# Reading mutations in a nanobody against HdeA

The target was the acid stress chaperone HdeA from Rhodospirillales.

Target sequence: MSKSIVTRLAAAALVTGSVLGTAGLAAAQDMNAMYSQYHQAIRAAEVCRDMKLDPATWSKVSTYIDQKINYEIPAGQRLTLIEAAKTDTRVLVEKKGCDSEDVGALLGLYDSELASL

Starting nanobody, numbered sequentially rather than by an antibody scheme: QVQLQESGGGLVQPGGSLRLSCIASGRLSDFEIAGWFRQVPGKERTFVSGIGIDSGRTYYVNSVKGRFTISRDRAKNTVYLQMNSLKPEDTAVYYCAALDKLYPEVYWGQGTQVTVSS

None of these binders was made or tested, so every structure and binding effect is a prediction.

## 1. Y103A

Y103A reduced a large aromatic side chain in the binder's CDR3 to a methyl group. The starting design, which served as the first reference, had no reliable docked position, so the tyrosine had no contacts to assign.

The mutation yielded a binder predicted to grip the target more firmly, and it became the reference. A103 only grazed target W58, so the gain probably came from removing bulk that had kept the loop from settling.

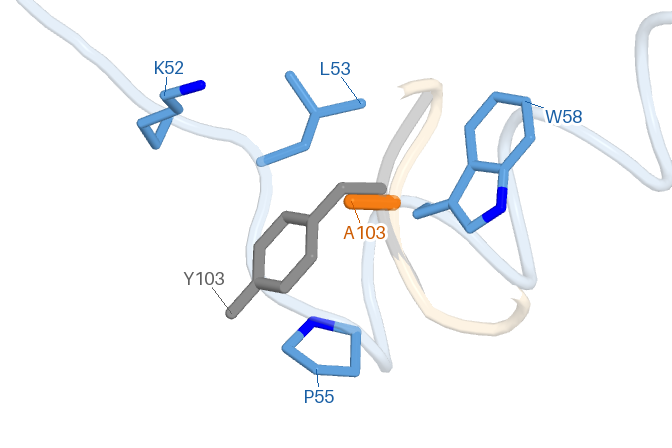
Y103A is shown with target K52, L53, P55 and W58, with the old side chain in gray, the new one in orange and target residues in blue. Here and below, any dashes link polar atoms that lie close in one sampled model; some don't hold up in repeat predictions, and the text doesn't count them.

## 2. L99I, K101V, P104F and E105W

These mutations all lay in CDR3. Binder L99 had rested on target I82, K101 had brushed target W58, and P104 had lain against that same tryptophan. Binder E105 had formed salt bridges with target K52 and K86, while sitting near the like-charged target E46.

Predicted binding strength seemed far lower than for the reference, and the variant could not be placed reliably. Losing the glutamate's charge and crowding the loop with aromatic rings were both plausible causes, but their effects could not be separated.

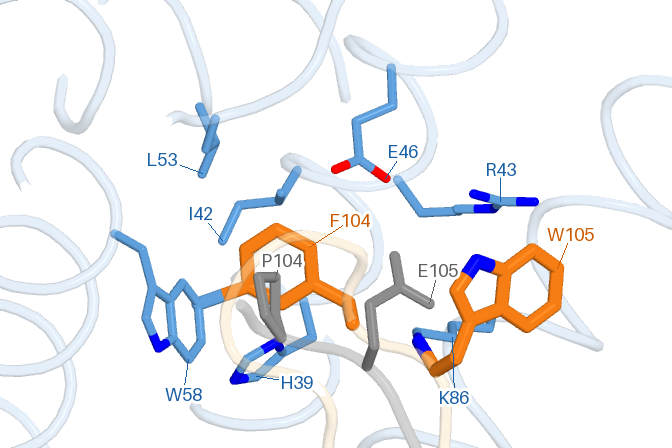
P104F and E105W are shown with target residues including I42, E46, W58 and K86.

## 3. P104V

P104V changed only the binder proline that lay against target W58.

The computed affinity trailed that of the reference by a wide margin, and no dependable binding mode emerged. Valine is nonpolar and close to proline in size, but lacks the ring that restricts the backbone. That restraint may have held CDR3 in shape.

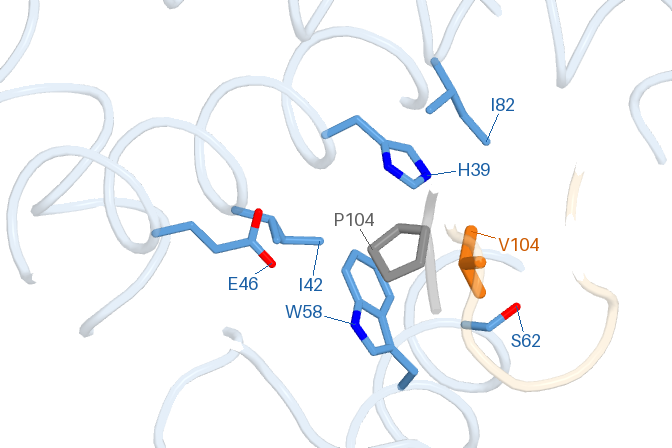
P104V is shown with target residues including I42, E46 and W58.

## 4. P104L

P104L put a longer, more flexible hydrocarbon in place of the binder proline next to target W58.

When it was introduced into the reference, predicted binding was greatly weakened and the docking became uncertain. Extra nonpolar surface apparently could not make up for the shape of the ring.

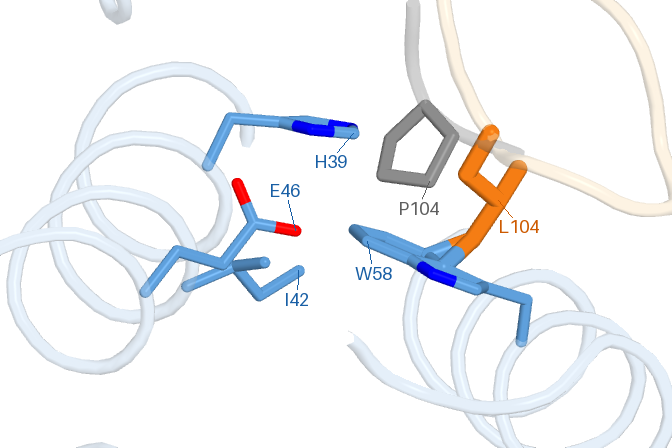
P104L is shown with target H39, I42, E46 and W58.

## 5. L102M and V106P

In CDR3, binder L102 had leaned on target P55, while V106 had covered the nonpolar helix residues L79 and I82 of the target.

The pair yielded a binder expected to grip far less firmly than the reference, with no trustworthy placement. Methionine is a mild substitute for leucine, whereas proline removes a backbone NH and can bend a strand. V106P was therefore the likelier culprit, though it was not isolated.

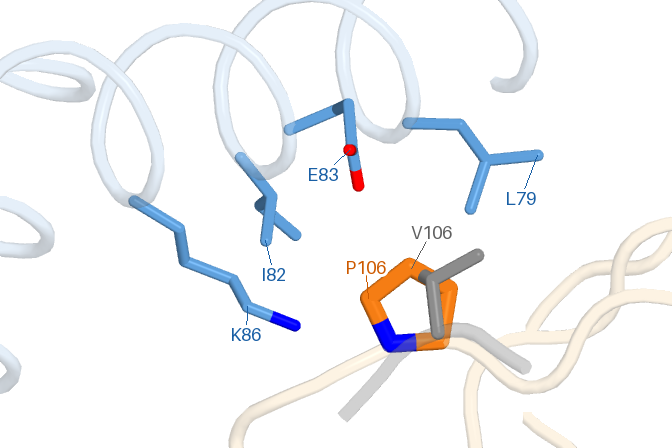
V106P is shown with target L79, I82, E83 and K86.

## 6. Y59K

Y59K placed a flexible, positively charged side chain in the binder's CDR2, where the tyrosine had sat against target A75.

Modelled binding strength seemed about level with the reference, which was retained. K59 made only glancing contact with target P74. The tyrosine's contact thus appeared to contribute little, as might be expected at the rim of an interface.

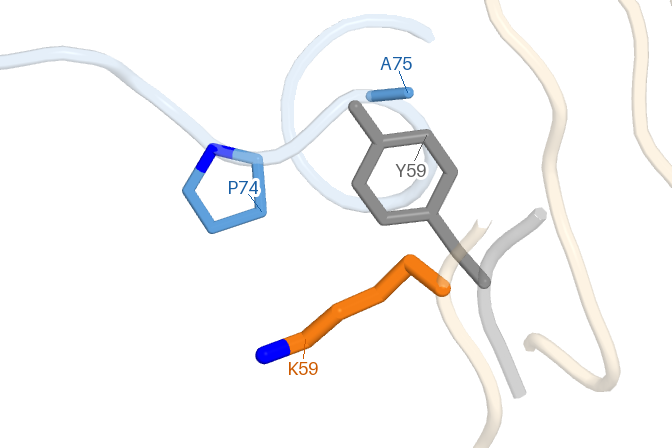
Y59K is shown with target P74 and A75.

## 7. A34D, A98V, L99D and V106T

Binder A34, in CDR1, had made no consistent contact with the target. In CDR3, A98 had just reached target L79, L99 had rested on target I82, and V106 had touched both.

The predicted affinity fell far short of the reference, and the complex had no well-defined arrangement. Aspartate and threonine brought polar groups to positions facing a hydrophobic patch, where shedding water would be costly. That could explain the loss, although any of the mutations might have contributed.

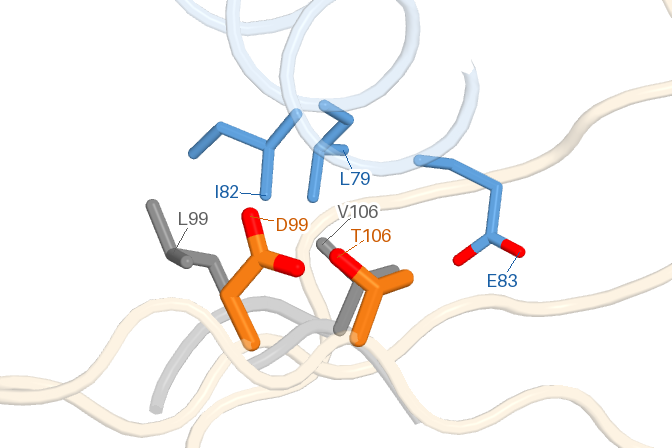
V106T and L99D are shown with target L79, I82 and E83, with the variant laid onto the reference's pose.

## 8. V106D

V106D, on its own, put a negative charge where the binder's valine had met target L79 and I82.

Binding was predicted to be severely weakened, and the nanobody found no reliable position. A carboxylate is a poor partner for those hydrocarbon side chains, and nearby target E83 may also have repelled it.

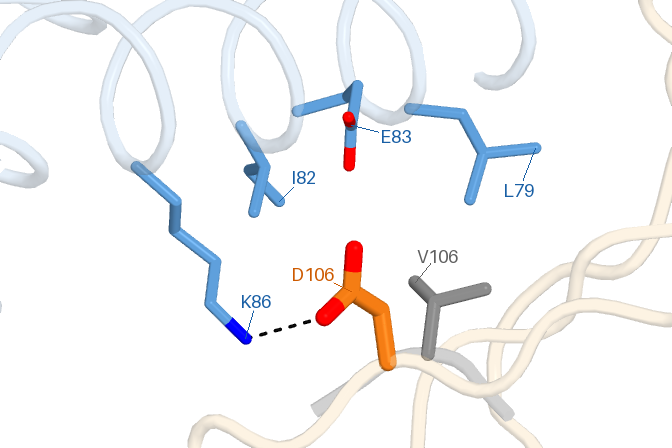
V106D is shown with target L79, I82, E83 and K86.

## 9. A103L and P104T

These mutations altered neighboring CDR3 residues at target W58, which binder A103 had grazed and P104 had contacted more fully.

They yielded a binder modelled to hold the target far less firmly than the reference, without a credible docked structure. Replacing the proline had been enough to do this before, so the result said little about leucine at binder position 103.

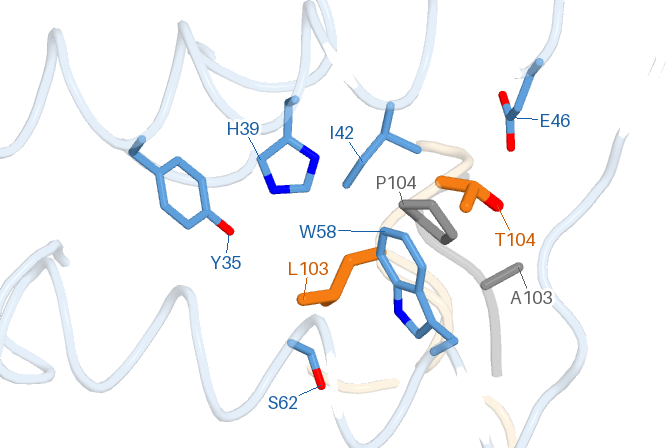
P104T and A103L are shown with target residues including Y35, I42, W58 and S62.

## 10. I33T, Y59F, L102Y and E105F

Binder I33, in CDR1, had nestled against target A75 and L79. Binder Y59 had touched target A75, L102 had touched target P55, and E105 had paired with target K52 and K86.

Computed binding strength seemed much lower than for the reference, and the binding mode was unresolved. Y59F was an unlikely cause, since even lysine had been tolerated there. A more polar residue at 33, a bulkier one at 102 and the missing charge at 105 all remained candidates.

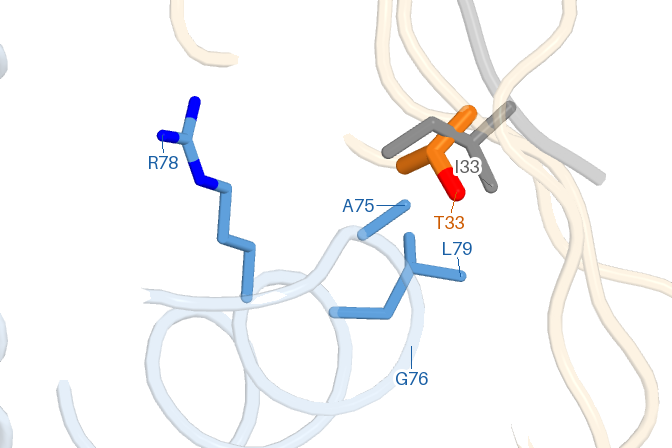
I33T is shown with target A75, G76, R78 and L79.

## 11. P104H

P104H offered target W58 a flat, polar imidazole in place of the binder proline that had lain against it.

The expected affinity lagged far behind that of the reference, and no convincing complex formed. Valine, leucine and histidine differ widely yet fared alike, which pointed to the loss of proline itself as the problem.

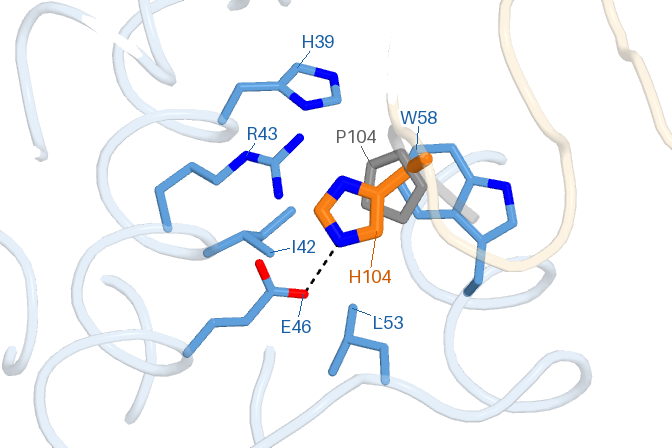
P104H is shown with target residues including I42, E46, L53 and W58.

## 12. G52I and V106I

Binder G52, in CDR2, had no side chain and no lasting target contact. Binder V106 had covered target L79 and I82.

When both mutations were introduced, predicted binding improved, and this variant became the reference. Binder I52 lightly touched target A75 and R78, while I106 kept the valine's contacts and also reached target E83. Both added nonpolar surface, and I106 did so while preserving valine's branching near the backbone. Either could have supplied the gain.

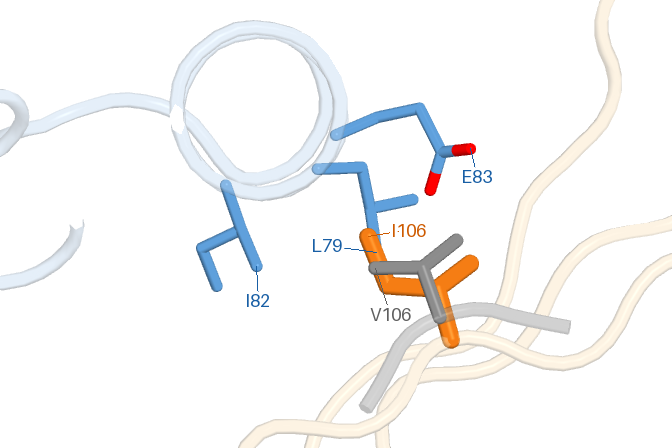
V106I is shown with target L79, I82 and E83.

## 13. E32K, I52F, Y59H and D100S

Binder E32, in CDR1, had formed a salt bridge with target R78. In CDR2, I52 had skimmed target A75 and R78, and Y59 had lain on target P74 and A75. In CDR3, D100 had brushed target W58.

Together the mutations yielded a binder predicted to grip more firmly than the reference, and all were carried forward in the new one. Binder K32 formed a salt bridge with target D66 and a hydrogen bond to target S62, despite the like charge of target R78 nearby. F52 spread over target P74, A75 and R78, while H59 retained the P74 contact.

Binder S100 and A103 both gained backbone hydrogen bonds with target W58, and P104 now also reached target I42 and L53. CDR3 seemed to have seated more closely, but no single mutation could be credited.

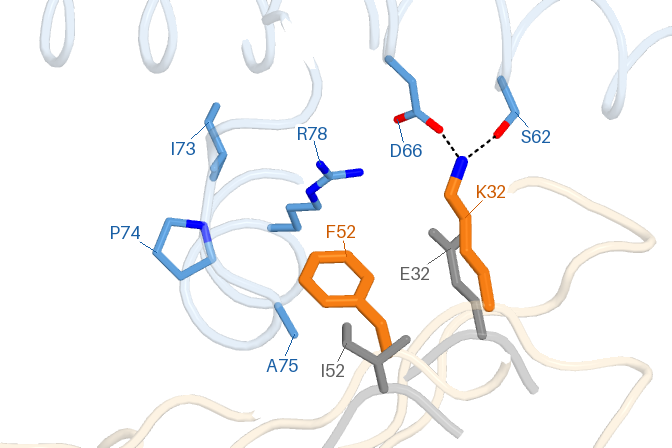
I52F and E32K are shown with target residues including S62, D66, P74, A75 and R78.

## 14. I51K and A103P

Binder I51, in CDR2, had made slight contact with target A75, and A103 had formed a backbone hydrogen bond with target W58.

Predicted binding strength seemed far below that of the reference. K51 still grazed target A75, P103 and L102 lay against target W58, and L99 reached target L79. However, binder positions 100, 101 and 103 all lost their backbone hydrogen bonds with W58, and K32 lost its bond to target S62. Proline may have reshaped the loop, trading hydrogen bonds for less useful packing, although I51K could have shared the blame.

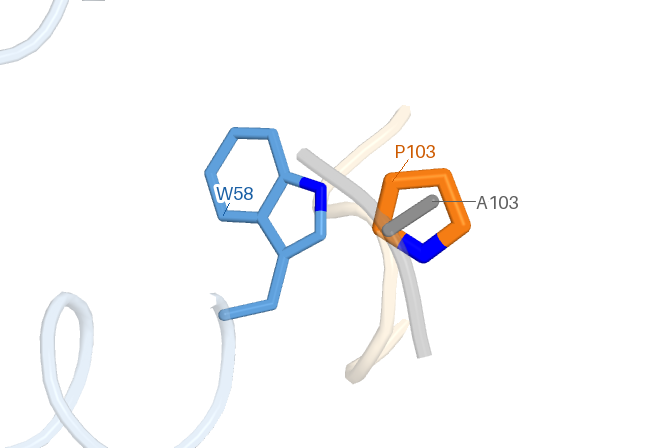
A103P is shown with target W58.

## 15. G50I and I106K

Binder G50, in CDR2, had just touched target A75 and G76, while I106 had spanned target L79, I82 and E83.

The modelled affinity trailed far behind the reference, and the nanobody's placement became unreliable. Lysine might have paired with target E83, but it also brought charge to the hydrophobic patch. Isoleucine may have been too large for the glycine's space, and the two effects could not be told apart.

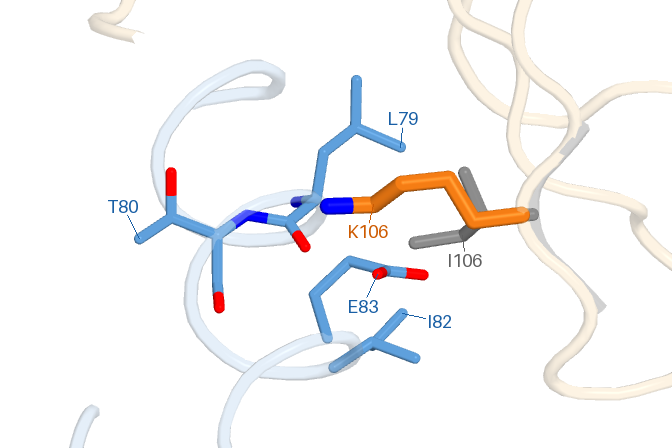
I106K is shown with target L79, T80, I82 and E83, with the variant laid onto the reference's pose.

## 16. I106F

I106F kept this binder position nonpolar but enlarged the side chain that had spanned target L79, I82 and E83.

With it in place, computed binding was sharply weakened. F106 still touched target L79 and E83 but missed I82. Binder E105 lost its salt bridge with target K86, and K32 its hydrogen bond to target S62. The rigid ring probably shifted the binder, suggesting that this site selected for shape as well as hydrophobicity.

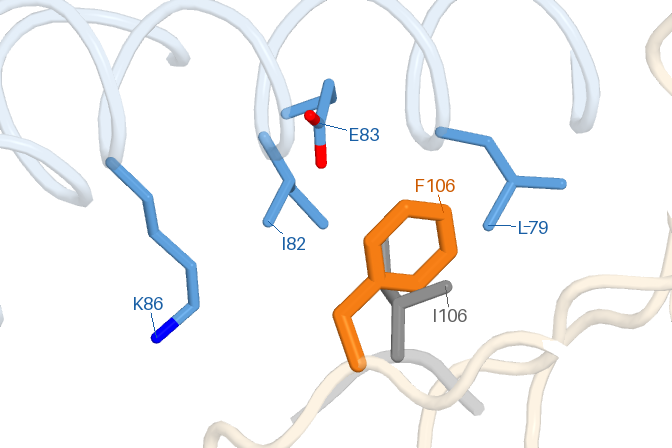
I106F is shown with target L79, I82, E83 and K86.

## 17. L99I

L99I moved a branch point without changing the size of the CDR3 side chain that had rested on target I82.

It yielded a binder predicted to grip far less firmly than the reference. I99 touched more of the target, reaching R78 and L79 as well as I82, while binder K32 lost its hydrogen bond to target S62. These contacts did not readily explain so large a drop, though branching nearer the backbone may have strained the loop.

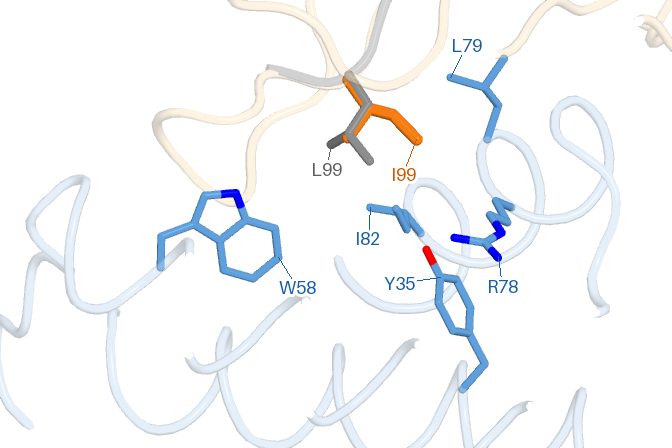
L99I is shown with target Y35, W58, R78, L79 and I82.

## The best design and what the target favored

The best design was variant 13, which differed from the start by E32K, G52F, Y59H, D100S, Y103A and V106I. It had a confidently modelled interface and was predicted to bind far better than the starting nanobody.

Final sequence: QVQLQESGGGLVQPGGSLRLSCIASGRLSDFKIAGWFRQVPGKERTFVSGIFIDSGRTHYVNSVKGRFTISRDRAKNTVYLQMNSLKPEDTAVYYCAALSKLAPEIYWGQGTQVTVSS

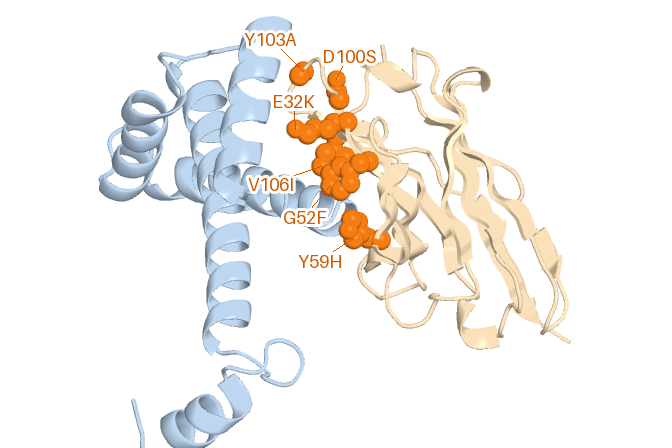
The whole final complex is shown with the target in pale blue, the binder in pale orange and the side chains that differ from the start as orange spheres.

Around target W58, the predictions favored a CDR3 able to make backbone hydrogen bonds through binder positions 100, 101 and 103. They preferred alanine to tyrosine at 103, and proline to every replacement tried at 104, where it met target I42, L53 and W58.

At target L79 and I82, they favored closely fitting aliphatic side chains: leucine at binder position 99 and isoleucine or valine at 106. Binder I33 and framework F37 also covered L79, while framework F47 and W108 met target G76 and E83.

The best model also placed an aromatic F52 over target P74, A75 and R78, and paired binder K32 with target D66 and binder E105 with target K86. None of those binder positions was varied alone, so their individual worth was less certain. Position 59 appeared tolerant.

The predictions argued against replacing binder P104, restoring a bulky tyrosine at 103, putting charge or an aromatic ring at 106, or assuming that isoleucine could stand in for leucine at 99.